# Nanobody design against PTS transporter subunit EIIB

Target, PTS transporter subunit EIIB from Fusobacterium: MKFFKNLFSKLNTEKNLDLDTVGDDMLLVIAKEYIEALGGKENIKNIYSCSTRLRVCLKENKIEKDKLIEKGAKKIIDLDDFNYQIVIGEKAIKLEENINRYLR

Starting nanobody (both chains are numbered sequentially): QVQLVESGGGVVQTGDSLMLSCTVSGHTFGKYIVGWFRQTPRKQREFVAAIAMRFDFTIYGNSVKGRFTVSRDNAKNMVYLRMNSLKPEDTAVYFCAVAVSYGGSLSDPNSYDYWGQGTQVTVSS

Every structure and binding effect described here is a computed prediction, not a measurement.

## Trial 1: Y102I

The binder's Y102, in CDR3, lies against target L17, M26, V29, I30, E33 and K71, and hydrogen-bonds to E33. The prediction is that Y102I greatly weakens binding.

The variant has no reliable docked position. Isoleucine is hydrophobic, but it probably cannot cover the same surface as the ring, and it has no hydroxyl for E33. The starting design remains the incumbent.

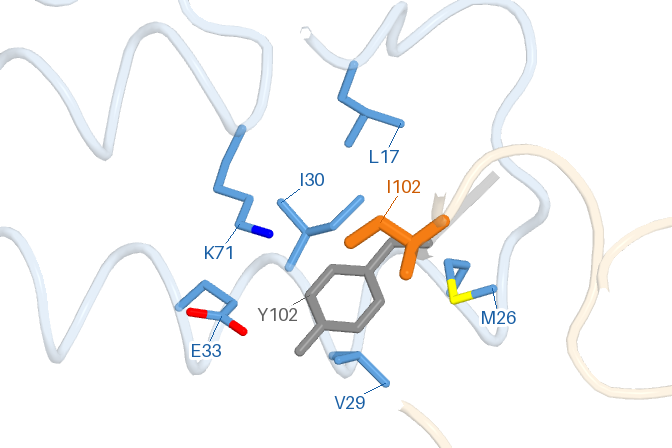
Y102I beside target L17, M26, V29, I30, E33 and K71, with the old side chain gray, the new one orange and target residues blue. Here and below, any dashes link polar atoms that lie close in one sampled model; a bond that most other predictions lack is treated as absent in the text.

## Trial 2: R54H

In the binder's CDR2, R54 forms salt bridges with target E33 and E36. When R54H is introduced, the modelled complex is weaker.

H54 hydrogen-bonds to E33, but the salt bridges are gone, as are the contacts of binder I33 with target M26 and binder F55 with target E33. Shorter and mostly neutral, histidine is likely a poorer partner for the glutamates. R54 stays.

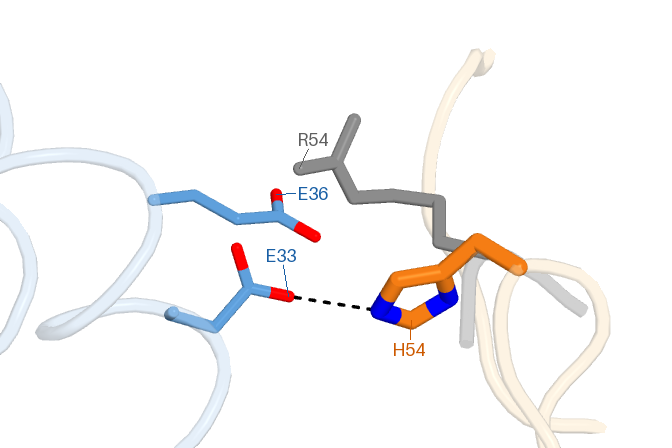
R54H with target E33 and E36.

## Trial 3: I33D

The binder's I33, in CDR1, rests on target M26 and V29. Predicted effect of I33D in the binder: much weaker binding to the target.

No dependable pose emerges. Burying a carboxylate against these nonpolar residues would cost it its water without supplying a partner, which may explain the loss. The swap is dropped.

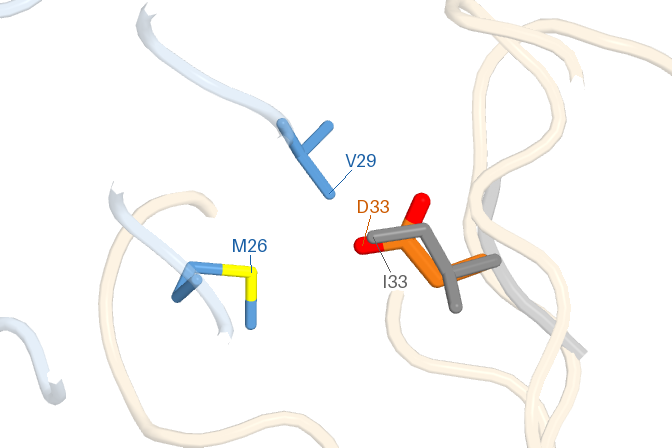
I33D overlaid on the incumbent's pose, with target M26 and V29.

## Trial 4: F55I/F57S/Y102R/G103E

In CDR2, binder F55 contacts target K32 and E33, and F57 contacts target L28 and V29. In CDR3, Y102 covers the patch around target M26 and I30, while G103 grazes target L17, T21, V22 and M26. Together, these swaps are expected to weaken binding.

The variant cannot be placed with confidence. Removing the aromatic rings and bringing charges to a largely nonpolar patch could both hurt, but no single swap can be blamed. The incumbent stands.

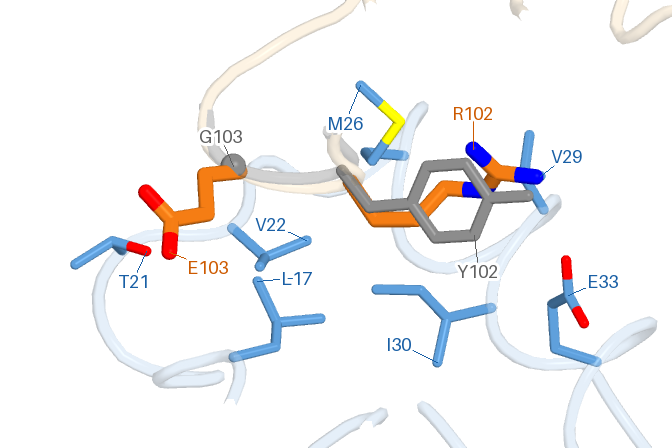
Y102R and G103E overlaid on the incumbent's pose, with target L17, T21, V22, M26, V29, I30 and E33.

## Trial 5: T28S

The binder's T28, in CDR1, makes no lasting contact with the target. When T28S is introduced, the predicted complex is tighter.

S28 makes none either. Elsewhere, binder A52 takes over from I33 against target V29, and binder R54 comes close to the like-charged target K67. Losing a methyl group may let the loops settle differently, but the contacts do not clearly explain the gain. The T28S variant becomes the incumbent.

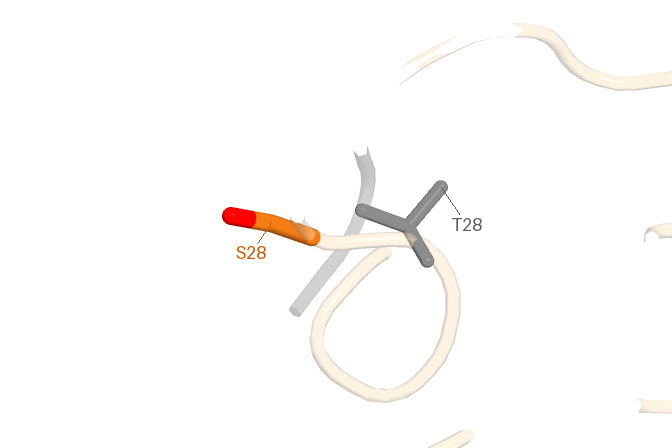
T28S, with no target residue near enough to draw.

## Trial 6: F55W/F57P/Y102Q/G104L

Binder F55 and F57 sit along the target helix from L28 to E33, and Y102 covers the patch around target M26. The backbone of binder G104 hydrogen-bonds to the backbone of target T21 and G23. Computed effect of the combined swaps: far weaker binding.

No convincing pose remains. Proline could distort CDR2, glutamine gives up the ring at 102, and leucine restricts a flexible backbone, though these effects cannot be separated. None of the swaps is kept.

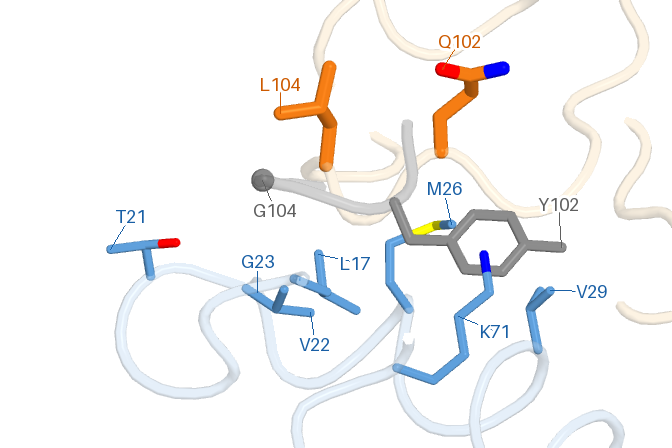
Y102Q and G104L with target L17, T21, V22, G23, M26, V29 and K71.

## Trial 7: G103E/G104S/S105D/L106F

In this stretch of the binder's CDR3, G103 brushes the target loop and G104 bonds to its backbone. S105 and the backbone of L106 hydrogen-bond to target D25, and L106 also leans on target D25 and M26. The prediction is that this set sharply weakens binding.

The docking becomes uncertain. Plausibly the new carboxylates repel D25, or the loop cannot hold its shape without the glycines. The incumbent is unchanged.

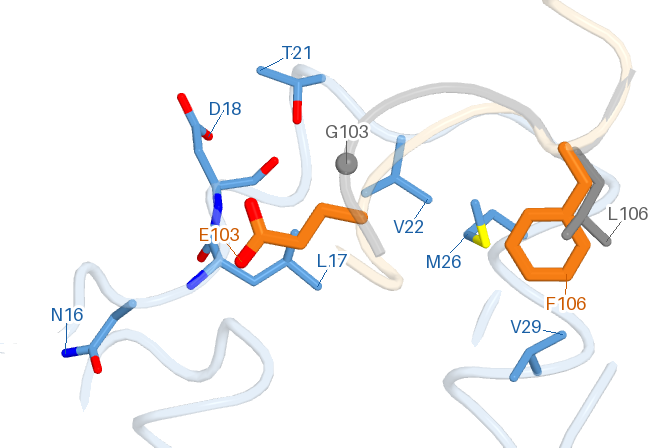
L106F and G103E overlaid on the incumbent's pose, with target N16, L17, D18, T21, V22, M26 and V29.

## Trial 8: Y102I/G103Q/S105K/L106V

Binder Y102 spans the nonpolar patch and reaches target E33, G103 skims the target loop, and S105 and L106 hold target D25. When these swaps are introduced, the modelled complex is much weaker.

There is no trustworthy pose. Y102I had this effect alone, so it could account for the result. The other swaps do not rescue it, even with a lysine that might pair with D25, and all are discarded.

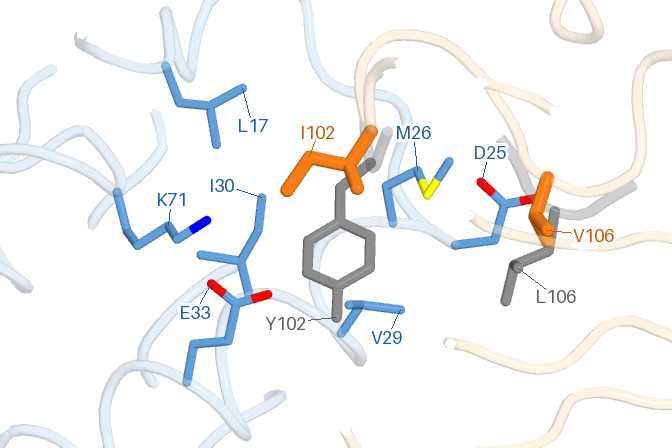
Y102I and L106V with target L17, D25, M26, V29, I30, E33 and K71.

## Trial 9: F55Y

In the incumbent, the ring of binder F55 lies on target V29, K32 and E33. Predicted effect of F55Y in the binder: much weaker binding to the target.

Y55 keeps those contacts and adds hydrogen bonds to target E33 and E36. The contacts do not explain the drop, and they show that extra hydrogen bonds need not mean a better design. F55 stays.

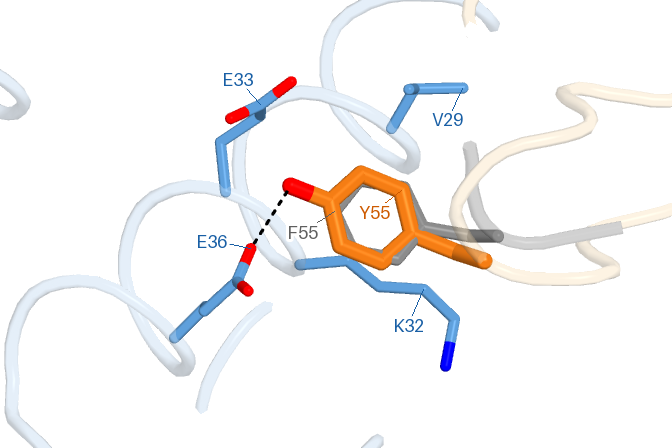
F55Y with target V29, K32, E33 and E36.

## Trial 10: G104V

Binder G104 pairs, backbone to backbone, with target T21 and G23. The expectation is that G104V greatly weakens binding.

The variant finds no well-defined position on the target. Glycine allows close approach and unusual backbone angles, and valine, branched right next to the backbone, probably interferes with one or both. The swap is dropped.

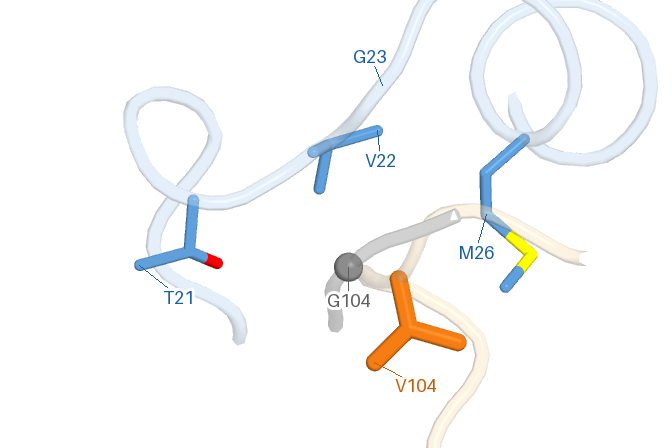
G104V overlaid on the incumbent's pose, with target T21, V22, G23 and M26.

## Trial 11: G104Q

This swap replaces the same binder glycine, with its backbone bonds to target T21 and G23. When G104Q is introduced, the computed complex is weaker.

Q104 keeps the bond to G23 but loses the one to T21, and binder Y102 slips off target I30. Glutamine is unbranched near the backbone, which may be why it costs less than valine. G104 stays.

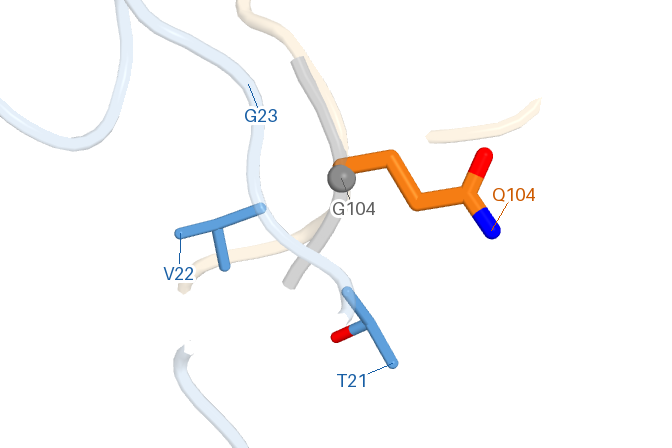
G104Q with target T21, V22 and G23.

## Trial 12: L106I

Binder L106 sits against target D25 and M26, with a backbone hydrogen bond to D25. Modelled effect of L106I in the binder: stronger binding to the target.

I106 makes the same contacts, while binder S107 replaces S105 as a hydrogen-bond partner of target D25. The different branching may seat the loop more favorably while keeping a hydrophobic group against M26. The new incumbent carries T28S/L106I.

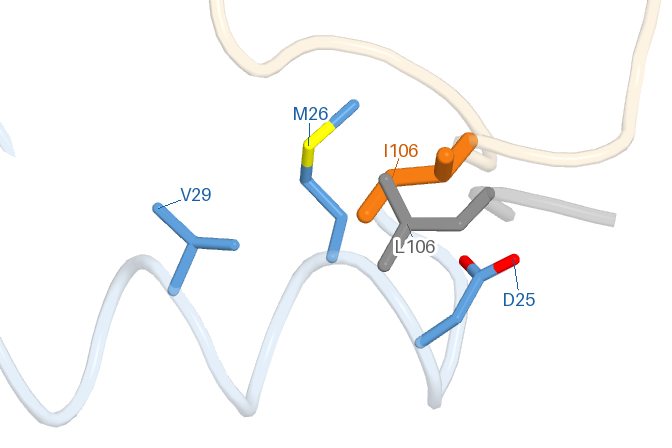
L106I with target D25, M26 and V29.

## Trial 13: R54K/F55N/S101T/S105Q

Binder R54 pairs with target E33 and E36 and lies near target K67, while F55 covers target V29, K32 and E33. In CDR3, S101 only skirts target K10 and M26, and S105 skirts target G23, D25 and M26. The prediction is that these swaps together greatly weaken binding.

No reliable pose is found. Lysine keeps the charge but lacks arginine's broad hydrogen-bonding group, and asparagine gives up the ring; either could contribute. The incumbent stands.

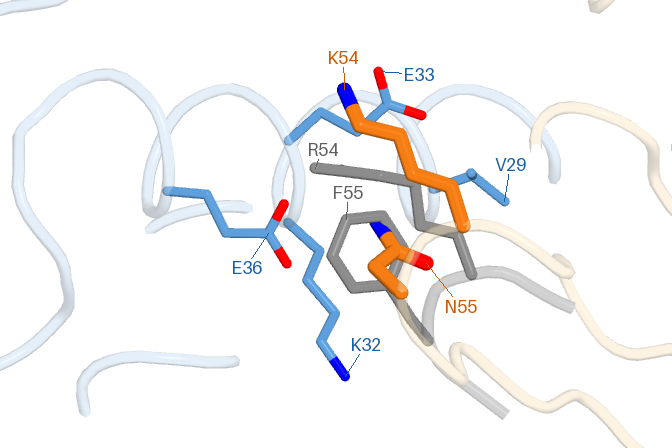
F55N and R54K with target V29, K32, E33 and E36.

## Trial 14: F55Y

This swap is now made with I106 in place, and binder F55 still rests on target V29, K32 and E33. When F55Y is introduced, the predicted complex is much weaker.

Y55 again hydrogen-bonds to target E33 and E36. This time binder R54 loses its contact and salt bridge with E33, and I33 displaces A52 on target V29. Competition for E33 is possible, but trial 9 fell without that loss, so it is at most a partial explanation. The swap is not kept.

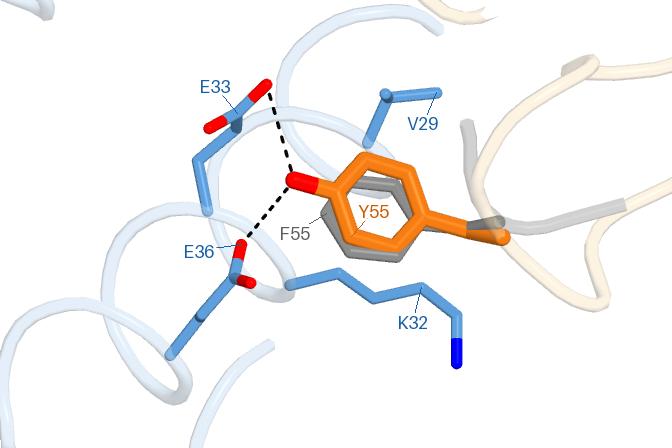
F55Y on the T28S/L106I background, with target V29, K32, E33 and E36.

## Trial 15: G30S/F55Y/F57I/I106M

Binder G30, in CDR1, has no steady contact with the target. F55 lies on target V29, K32 and E33, F57 on target L28 and V29, and I106 on target D25 and M26. Computed effect of the combined swaps: stronger binding to the target.

S30 stays clear of the target, Y55 lies against E36 as well and hydrogen-bonds to both glutamates, and I57 keeps the contacts of F57. M106 extends to target V29, and target D25 gains a contact with binder I59 and a hydrogen bond from S105. Binder R54 keeps its salt bridges but sits less closely on E33, binder Y102 leaves target K71, and G104 loses its bond to target T21.

The smaller residue at 57 or the flexible methionine may help accommodate Y55, but no swap can be credited alone. All are carried into the new incumbent.

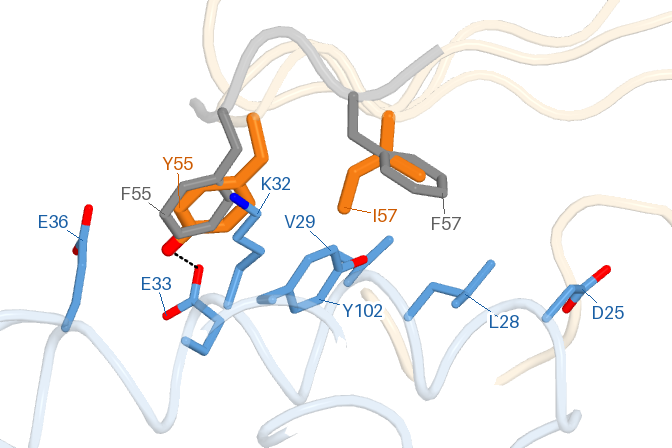
F55Y and F57I with the target's D25, L28, V29, K32, E33, E36 and Y102.

## Trial 16: Y55R

Binder Y55 lies along target V29, K32, E33 and E36 and hydrogen-bonds to the glutamates. The prediction is that Y55R greatly weakens binding.

R55 forms a salt bridge with E33 but leaves V29, and binder R54 loses its bridge to E36. Binder I57 comes off target L28 and binder Y102 off target M26, although G104 regains its bond to T21. Adjacent arginines may compete for the glutamates at the expense of nonpolar packing. Y55 stays.

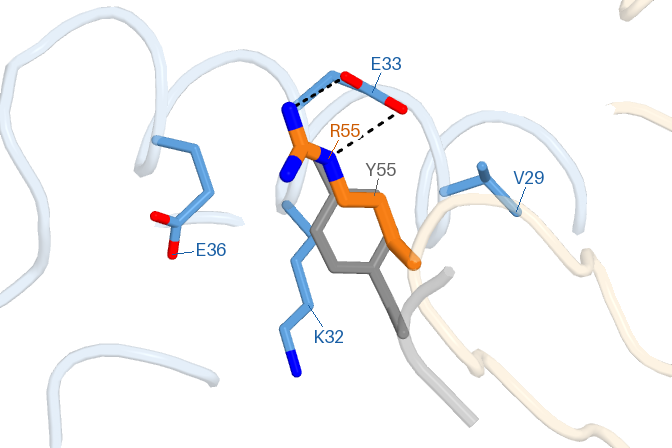
Y55R with target V29, K32, E33 and E36.

## The best design

The best design comes from trial 15 and differs from the start by T28S/G30S/F55Y/F57I/L106M. It is predicted to bind far better than the starting nanobody, with a confidently modelled interface.

Final sequence: QVQLVESGGGVVQTGDSLMLSCTVSGHSFSKYIVGWFRQTPRKQREFVAAIAMRYDITIYGNSVKGRFTVSRDNAKNMVYLRMNSLKPEDTAVYFCAVAVSYGGSMSDPNSYDYWGQGTQVTVSS

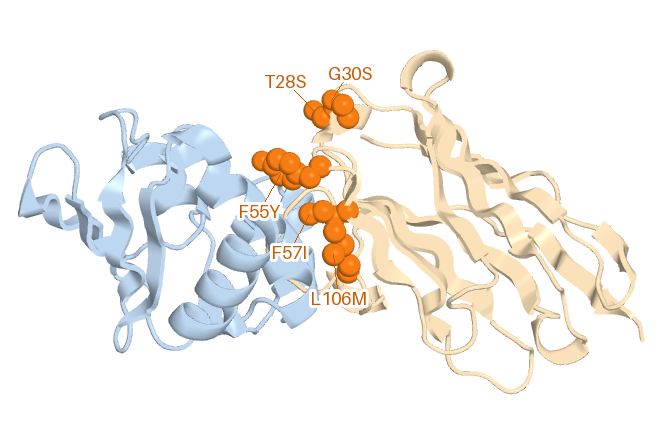
The final complex, with the target pale blue, the binder pale orange and side chains that differ from the start as orange spheres.

## What this target wants from a binder

The predictions favor nonpolar cover for the target's helical face around M26, L28, V29 and I30. Binder Y102 is central, supplying a broad ring and a hydroxyl for target E33. I33, A52, I57 and M106 complete the cover. Position 106 accepts several aliphatic side chains, while isoleucine at 102 and aspartate at 33 are strongly disfavored.

At target E33 and E36, the predictions favor arginine at binder position 54 beside an aromatic ring at 55, rather than histidine at 54 or a second arginine at 55. The choice of ring depends on context: tyrosine fares much worse than phenylalanine as a lone swap and is favored only as part of G30S/F55Y/F57I/I106M.

Near target G23 and D25, the models favor glycine at binder position 104 for backbone pairing, with S105, S107 and the loop backbone hydrogen-bonding to D25. They argue against a side chain at 104 and against rewriting several CDR3 residues at once. Added hydrogen bonds or salt bridges do not by themselves improve predicted binding.